# Mutating a minibinder against PTS sugar transporter subunit IIA

The target is subunit IIA of a bacterial PTS sugar transporter.

Target sequence: MLLSELLKADSIHLDLTSTDKQSLFQDALQRLHARGHVSEPATVLLDLEVRENIMSTGIGQGVAIPHAQSEGVPATHLSLWRPRKPVEFEAMDEQPVDLIFMILGPRGIGNEHVKILAKISRLLHGSEFRERLRRAASPAEILATIRDFEAR

Starting binder sequence: DDDDDELSVEEAFELFKELFEEFMEEVAEFAKRKGVPSPRDISDLIFDVRILYQVFTVIIAEIAKRNEKLKRRRKKKRR

Predicted starting complex, target first:
């Protein structure tokens, strides 16, 4: 499965105005709920917070990969969030985050999150990929960038 | 047909091993370079370690869930 096939244009959000981690999660989950990707946003928020409290998913260089398995998620969903201003995320390098890959899925043994994390990690390895995502003007340009880097 | 997209815990370990081998190849290539490593080179390696840690954490959580299910099944049989 290609990452560019999993991520859809309407799951790319470049206009988030949240200023901290908690408000970002709340805003994102409300948008995903409105689109039918999250059935119980309060439940998913708790599951994200539990995961985040183990160890921040802010992995450095402005990137976060928040993830959770939750009964409030009917099917695996990948979304990309780029806030208008970098958000404090308690990242491991103590820098704020402006690229957030949110991975949500139902509970189960078939660890789909590992597959998605592996695909994202191969792309995120290169700083060029991250900078292209930051400069992109639209969700369509984000998807074109992902397709370009997966073809390499 | 759709059940082919699910990963077993064993398959998740194989994916982790692939990522770890890719990282080890990067380290080996880095070690062959002449001169002093740049701050950027070091930062890129640390970033990759952080990703590997996130992947490993997910795998460990899945193993823990499977072991709890097995304990519950054994308790029901012994009852």
């Amino acid at each position: 499965m290609l990452l560019s096939e999993l991520l859809k244009a309407d799951s790319i959000h470049l206009d988030l105005t949240s200023t901290d981690k908690q408000s970002l999660f709340q805003d994102a989950l409300q948008r995903l709920h409105a689109r039918g990707h999250v059935s119980e946003p309060a439940t998913v928020l708790l599951d994200l917070e539990v995961r985040e409290n183990i160890m921040s998913t802010g992995i450095g260089q402005g990137v976060a990969i928040p993830h959770a398995q939750s009964e409030g998620v009917p099917a695996t969903h990948l979304s990309l969030w780029r806030p208008r201003k970098p958000v404090e995320f308690e990242a491991m390098d103590e820098q704020p985050v402006d690229l957030i890959f949110m991975i949500l899925g139902p509970r189960g043994i078939g660890n789909e999150h590992v597959k998605i994390l592996a695909k994202i990690s191969r792309l995120l390895h290169g700083s060029e990929f991250r900078e292209r995502l930051r400069r992109a003007a639209s969700p369509a340009e984000i998807l074109a960038t992902i397709r370009d880097f997966e073809a390499r | 047909d759709d059940d082919d997209d699910e990963l077993s815990v064993e398959e998740a370990f194989e994916l982790f091993k692939e990522l770890f081998e890719e990282f080890m190849e990067e380290v080996a290539e880095f070690a062959k370079r002449k001169g002093v490593p740049s701050p950027r080179d070091i930062s890129d390696l640390i970033f990759d370690v952080r990703i590997l840690y996130q992947v490993f954490t997910v795998i460990i959580a899945e193993i823990a869930k499977r072991n709890e299910k097995l304990k519950r099944r054994r308790k029901k049989k012994r009852r």

Every structure here, and every gain, loss or tie in binding, is computed rather than measured.

## A12M

Problem: Can you check whether A12M is predicted to give the target a stronger partner than the starting binder?

Solution: Yes, a stronger partner is predicted, and this mutant becomes the current lead. In the binder's first helix, Met12 rests against target Val114, as alanine did, so the gain may come from the wider interface resettling. Binder Asp44, Phe47 and Ile51 gain contacts with target Gln61, Arg130 and Leu124, respectively, while binder Leu15 and Arg40 lose contacts.

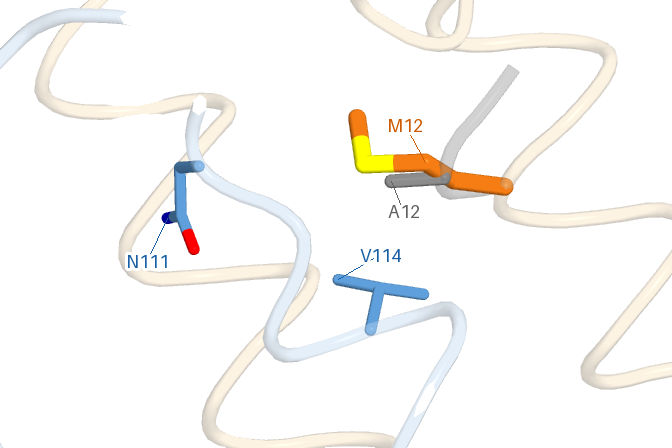
A12M beside target Asn111 and Val114, with the old side chain gray, the new one orange and target residues blue. In every panel, a dashed line is a polar contact in that particular model; the description keeps to bonds found in a majority of the models.

## Y53M+T57I

Problem: Does the Y53M+T57I mutant lose predicted affinity for the target?

Solution: No, it gains predicted affinity and becomes the current lead. In the binder's second helix, Met53 keeps tyrosine's contact with target Met55. Binder Thr57 only grazed target Arg51, whereas isoleucine lies against both Arg51 and Met55. Covering methionine and the arginine's hydrocarbon stem plausibly helps, though neither mutation is tested alone.

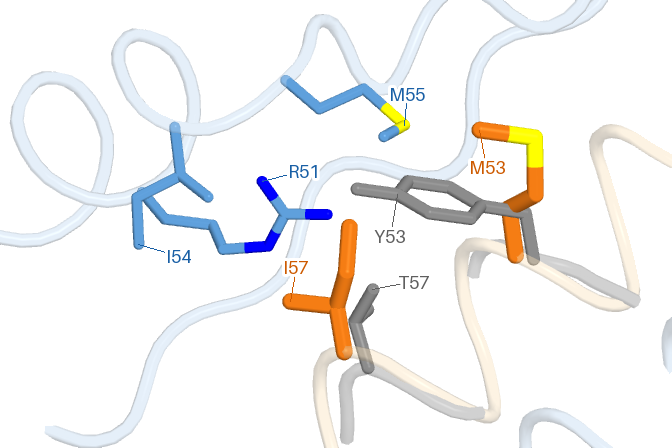
Y53M and T57I with target Arg51, Ile54 and Met55.

## S8K+S43D+V55M

Problem: For S8K+S43D+V55M, indicate the direction of any predicted change in binding.

Solution: Upward: modelled binding improves, and all three mutations join the current lead. Binder Lys8 reaches target Asn111, where serine had no steady partner, and binder Asp43 makes a backbone hydrogen bond to target Gln61, which serine only brushed. Binder Met55 extends valine's contact with target Leu117 to Ala118, perhaps filling that nonpolar patch better. Binder Glu11 also gains a salt bridge to target Lys115. The credit belongs to the set.

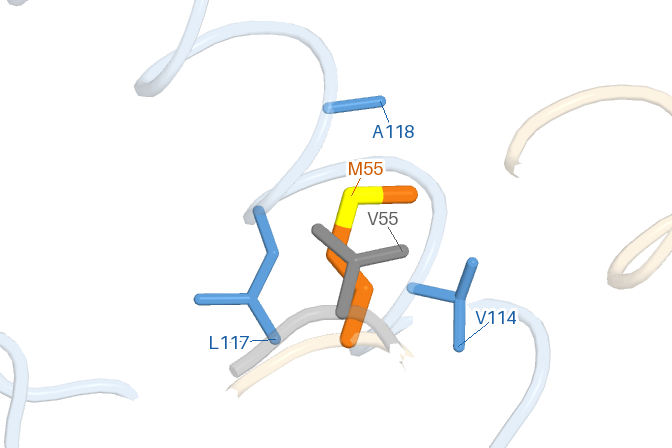
V55M with target Val114, Leu117 and Ala118.

## L45V

Problem: Is the L45V mutant predicted to bind the target more strongly?

Solution: No, it is predicted to bind more weakly and is set aside. Neither leucine nor valine at this second-helix position touches the target steadily, so the contacts do not explain the loss. Valine's poorer fit to helical backbones may contribute.

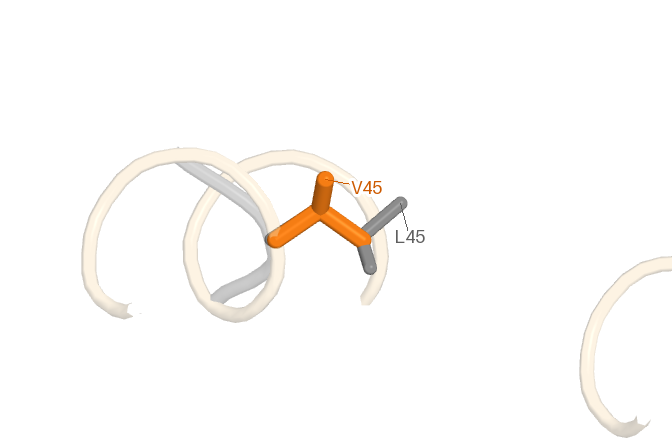
L45V, with no target residue close enough to draw.

## R50F

Problem: True or false: R50F strengthens predicted binding.

Solution: False; predicted binding gets weaker, so the binder keeps Arg50. This second-helix arginine lies against target Ile59 and Met92 and hydrogen-bonds to the backbone of both. Phenylalanine preserves the packing but cannot donate those bonds, which probably accounts for the loss. The backbone bond from binder Asp43 to target Gln61 also disappears.

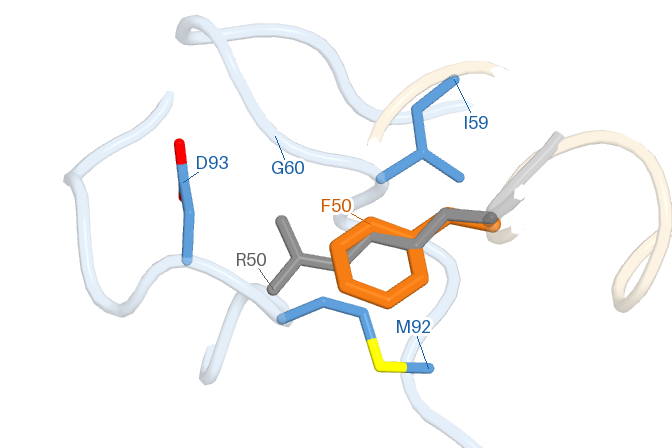
R50F with target Ile59, Gly60, Met92 and Asp93.

## M12K

Problem: Could you check whether M12K offers the target a stronger predicted partner than the current lead?

Solution: No, the model gives a weaker one, and Met12 stays. In the current lead, this methionine nestles against target Gly110, Asn111 and Val114. Lysine keeps the Val114 contact and hydrogen-bonds to the target backbone at Ile109 and Asn111, but binder Val58 and Glu62 lose touch with Gly110. The new bonds may not repay the cost of placing a charge in this snug site.

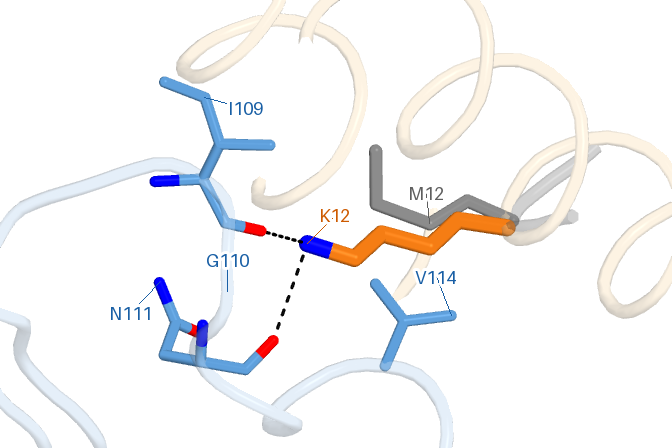
M12K with target Ile109, Gly110, Asn111 and Val114.

## E62G

Problem: Is the E62G mutant expected to lose affinity?

Solution: No, it is expected to gain affinity, and it becomes the current lead. Glu62, in the binder's second helix, hydrogen-bonds to target Gln69 and touches Gly110, while glycine merely skims target Ile109. However, binder Asp5, Lys8 and Met12 all gain contact with Ile109. Removing the side chain may let this target loop settle against the binder's first helix.

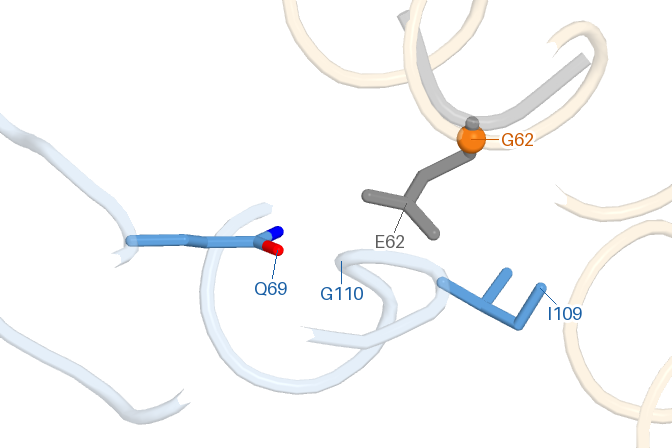
E62G with target Gln69, Ile109 and Gly110.

## D44G+L45V+V58L

Problem: In which direction, if any, does D44G+L45V+V58L move computed binding?

Solution: Downward: computed binding deteriorates, and the current lead stands. Binder position 44 stays marginal and position 45 stays off the interface. Binder Val58 sits against target Gly110 and Val114; leucine leaves Gly110 and adds His67, His113 and Leu117. Its bulk may displace neighbors, since binder Gln54 loses target His67 and binder Met55 loses target Ala118. Yet L45V is unfavorable alone, and glycine can loosen a helix, so the cause is uncertain.

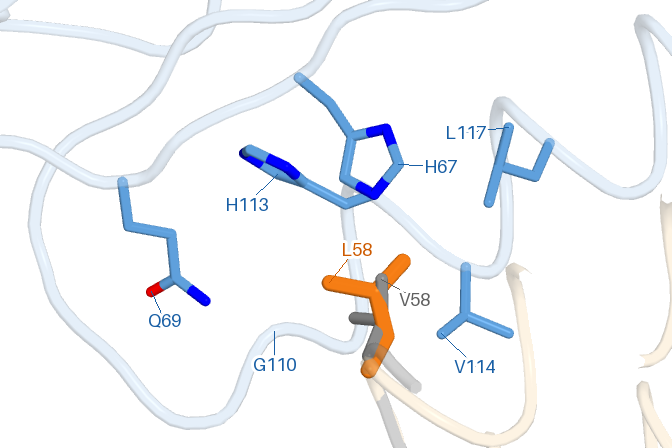
V58L with target His67, Gly110, His113, Val114 and Leu117.

## F47M+Q54M

Problem: Does the model have F47M+Q54M binding more strongly?

Solution: No, predicted binding appears comparable, and the mutant is not adopted. Binder Met47 keeps phenylalanine's contacts with target Ile59, Gln61 and Val63, trading Gly60 and Leu124 for Arg130. Binder Met54 gives up glutamine's hydrogen bonds to target Arg51 and the Ser56 backbone, but retains its packing on Thr57, Ile59, Ile65 and His67 and adds Leu117. Nonpolar contact and new salt bridges elsewhere may offset the lost bonds.

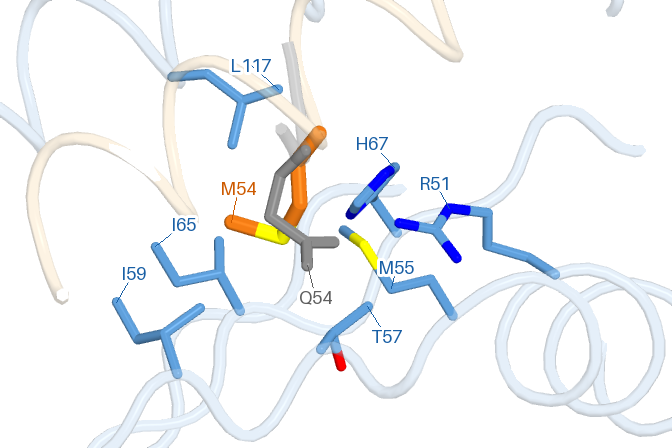
Q54M with target Arg51, Thr57, Ile59, Ile65, His67 and Leu117.

## K8Y+Q54E

Problem: True or false: K8Y+Q54E improves modelled binding.

Solution: False; modelled binding weakens, and both mutations are dropped. Binder Tyr8 touches target Ile109 and Asn111, as lysine did. Binder Glu54 forms a salt bridge with target Arg51 and a hydrogen bond with His67, but loses glutamine's hold on Ser56, Thr57 and Ile59. Binder Arg50 swaps its backbone bond from target Ile59 to Ser56 and ends up near the like-charged Arg51. That rearrangement, or burying an acid, could outweigh the salt bridge, though K8Y may share the blame.

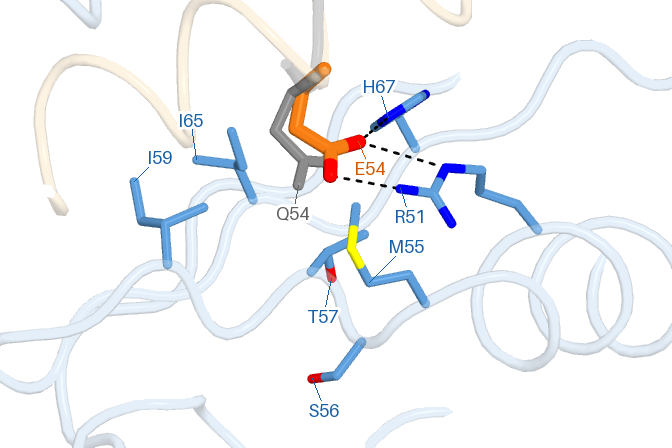
Q54E with target Arg51, Ser56, Thr57, Ile59, Ile65 and His67.

## L45V+F47I+V58L

Problem: Would you check whether L45V+F47I+V58L makes a stronger predicted partner than the current lead?

Solution: No, it makes a weaker predicted partner and is discarded. Binder Phe47 spans target Ile59, Gly60, Gln61, Val63 and Leu124, whereas the shorter, branched isoleucine reaches only Gln61. Uncovering that patch is a plausible cost. However, Val45 again comes along without touching the target, and Leu58 again coincides with binder Met55 losing target Ala118, so no mutation can be singled out.

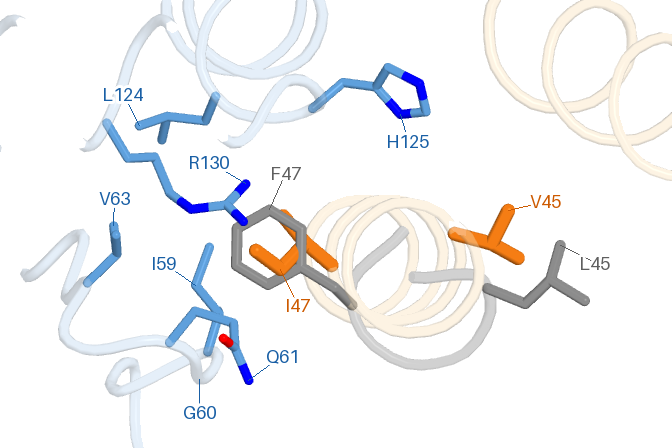
F47I and L45V, with target Ile59, Gln61, Val63 and Leu124.

## R40D

Problem: Does the R40D mutant lose computed affinity?

Solution: No, computed affinity is preserved, and the current lead keeps Arg40. Neither residue at this position in the binder's second helix has a steady target partner, which probably explains why reversing the charge matters so little.

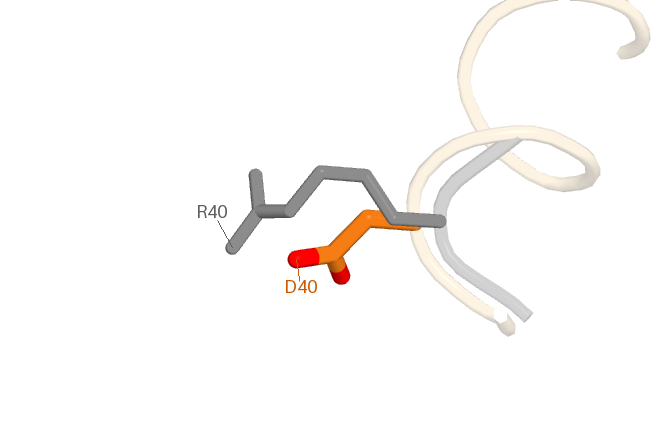
R40D, with no target residue near enough to show.

## F56G

Problem: For F56G, give the direction of any predicted change in binding.

Solution: No directional change is predicted, and Phe56 is retained. Although its neighbors in the binder's second helix engage the target, neither phenylalanine nor glycine here does so steadily. The tie does not establish that the binder would fold equally well without the ring.

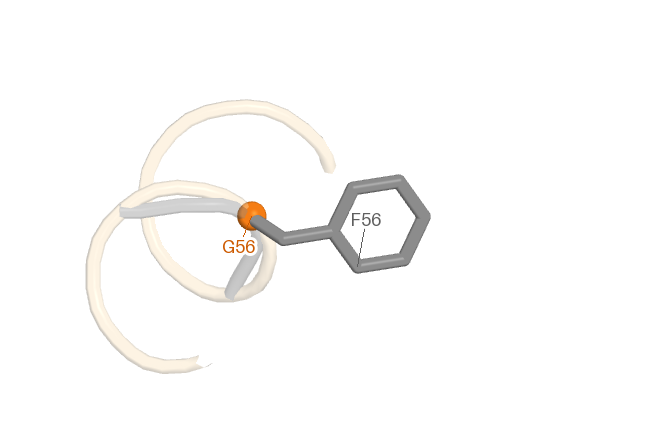
F56G, with no target residue within drawing range.

## L19R+M55H+K65N

Problem: Is L19R+M55H+K65N predicted to bind more strongly?

Solution: No, it is predicted to bind far more weakly and is rejected. Binder Leu19 rests on target Ala118 and Arg122; arginine gains a hydrogen bond to Ser121 but brings its positive charge close to Arg122. Binder His55 places a polar ring where methionine covered target Leu117 and Ala118. Binder Asn65 replaces lysine's packing on target Gly108 with hydrogen bonds to that residue's backbone and to Gln69. Repulsion and buried polarity are likely culprits, though their shares are unknown.

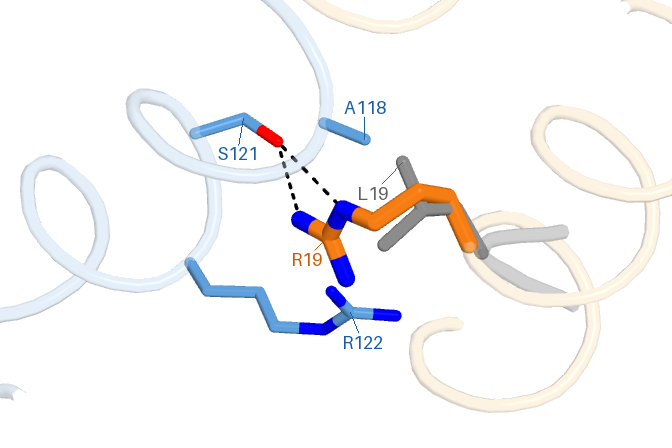
L19R with target Ala118, Ser121 and Arg122.

## F47M

Problem: True or false: F47M alone strengthens predicted binding.

Solution: False; predicted binding is essentially unchanged, and Phe47 stays. Methionine again covers target Ile59, Gln61 and Val63 and reaches Arg130 in place of Gly60 and Leu124, while binder Asp44 gains a salt bridge to Arg130. A long, flexible nonpolar chain seems able to stand in for the ring.

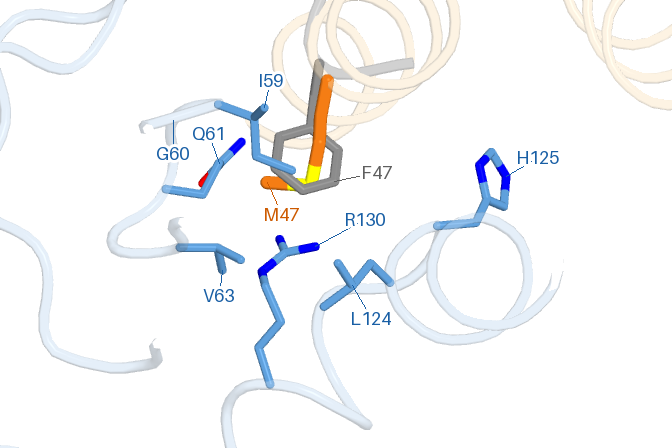
F47M with target Ile59, Gln61, Val63, Leu124 and Arg130.

## D48S

Problem: Can you check whether D48S gives the target a stronger modelled partner than the current lead?

Solution: No, the modelled partner is equivalent, so Asp48 remains. Both aspartate and serine in the binder's second helix hydrogen-bond to target His125, suggesting that a small polar group suffices without a charge.

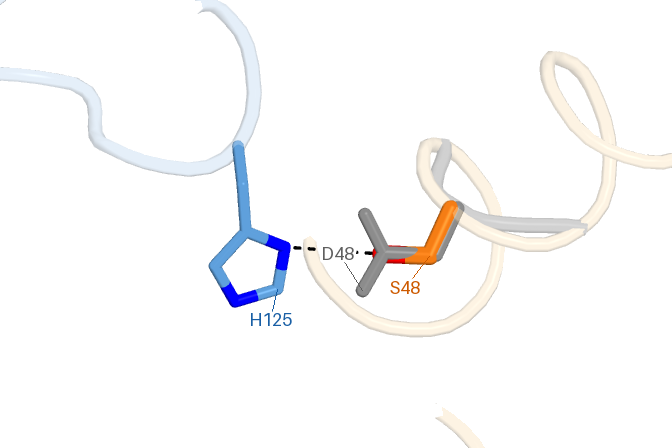
D48S with target His125.

## M12S

Problem: Does the M12S mutant lose predicted affinity?

Solution: No, predicted affinity holds, and Met12 is kept. Serine still touches target Val114 but gives up Ile109, Gly110 and Asn111, while binder Leu15 gains target Ala118. The contacts do not readily explain the tie. Despite the earlier gain from A12M, methionine's bulk appears dispensable in the current lead.

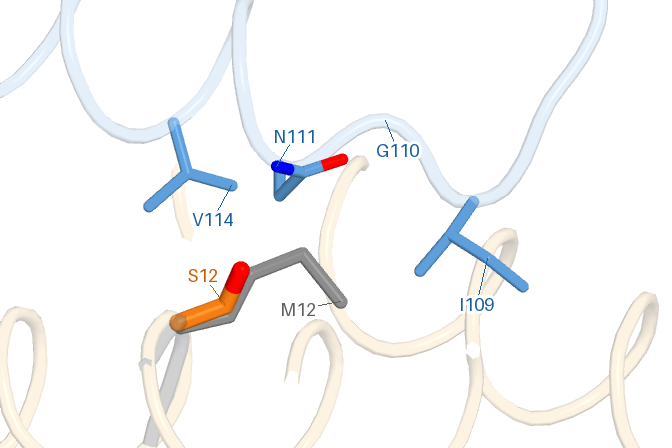
M12S with target Ile109, Gly110, Asn111 and Val114.

## E26D

Problem: Which way, if at all, does E26D shift computed binding?

Solution: Neither way: computed binding is about level, and Glu26 stays. Both acids, in the binder's first helix, only graze target His125, so shortening the side chain probably sacrifices little.

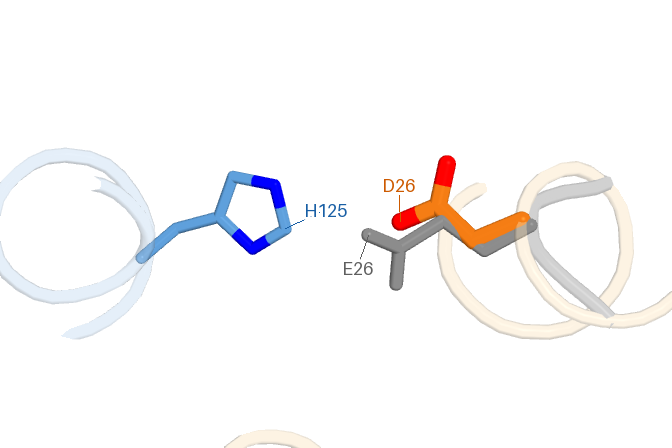
E26D with target His125.

## D5L+E26R

Problem: Is the D5L+E26R mutant predicted to bind more strongly?

Solution: No, its predicted binding is comparable, and it is not carried forward. Binder Leu5 touches target Ile109 as aspartate did, and binder Arg26 leans on target His125 more fully than glutamate did. Both positions appear peripheral, where exposure to water may soften changes in charge.

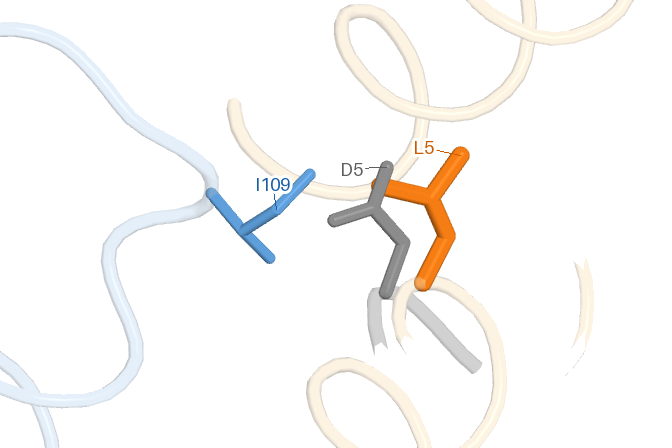
D5L with target Ile109.

## The final design

The best design is the E62G mutant, which carries S8K+A12M+S43D+Y53M+V55M+T57I+E62G relative to the start. It is predicted to bind far better than the starting binder, with a confidently modelled interface.

Final binder sequence: DDDDDELKVEEMFELFKELFEEFMEEVAEFAKRKGVPSPRDIDDLIFDVRILMQMFIVIIAGIAKRNEKLKRRRKKKRR

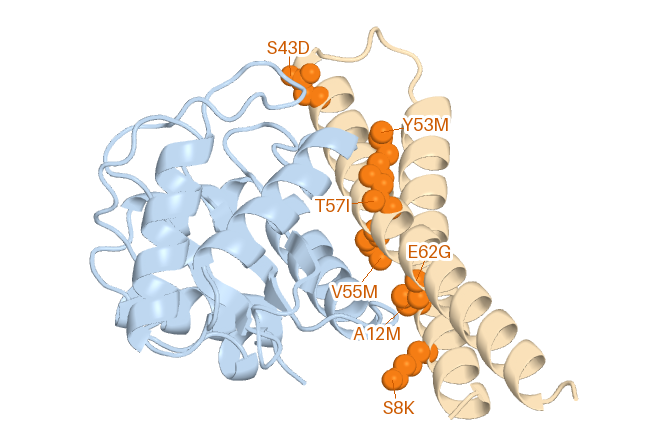
The final complex, with the target pale blue, the binder pale orange and side chains that differ from the start as orange spheres.

## What the target wants from a binder

The predictions favor a largely nonpolar second helix with well-placed polar anchors. Binder position 47 suits phenylalanine or methionine over target Ile59 and Val63, beside binder Ile51. Binder Met53 and Ile57 cover target Met55, binder Met55 covers target Leu117 and Ala118, and binder Val58 meets target Val114. Arginine is favored at binder position 50, where it bonds to the target backbone. Position 54 takes glutamine or, alongside F47M, methionine, and position 48 takes aspartate or serine facing target His125.

On the binder's first helix, the models keep leucines at 15 and 19 against the target helix running from Val114 to Arg122, with Glu11 pairing with target Lys115 and Glu18 and Glu22 with target Arg122. Position 12 accepts methionine or serine. Nearby, glycine at binder position 62 appears to leave room for the target's Ile109 loop.

The predictions disfavor the single mutations M12K, L45V and R50F. With less certainty, because they appear only in combinations, they also argue against a positive charge at binder position 19, isoleucine at 47, an acid at 54, histidine at 55 and leucine at 58.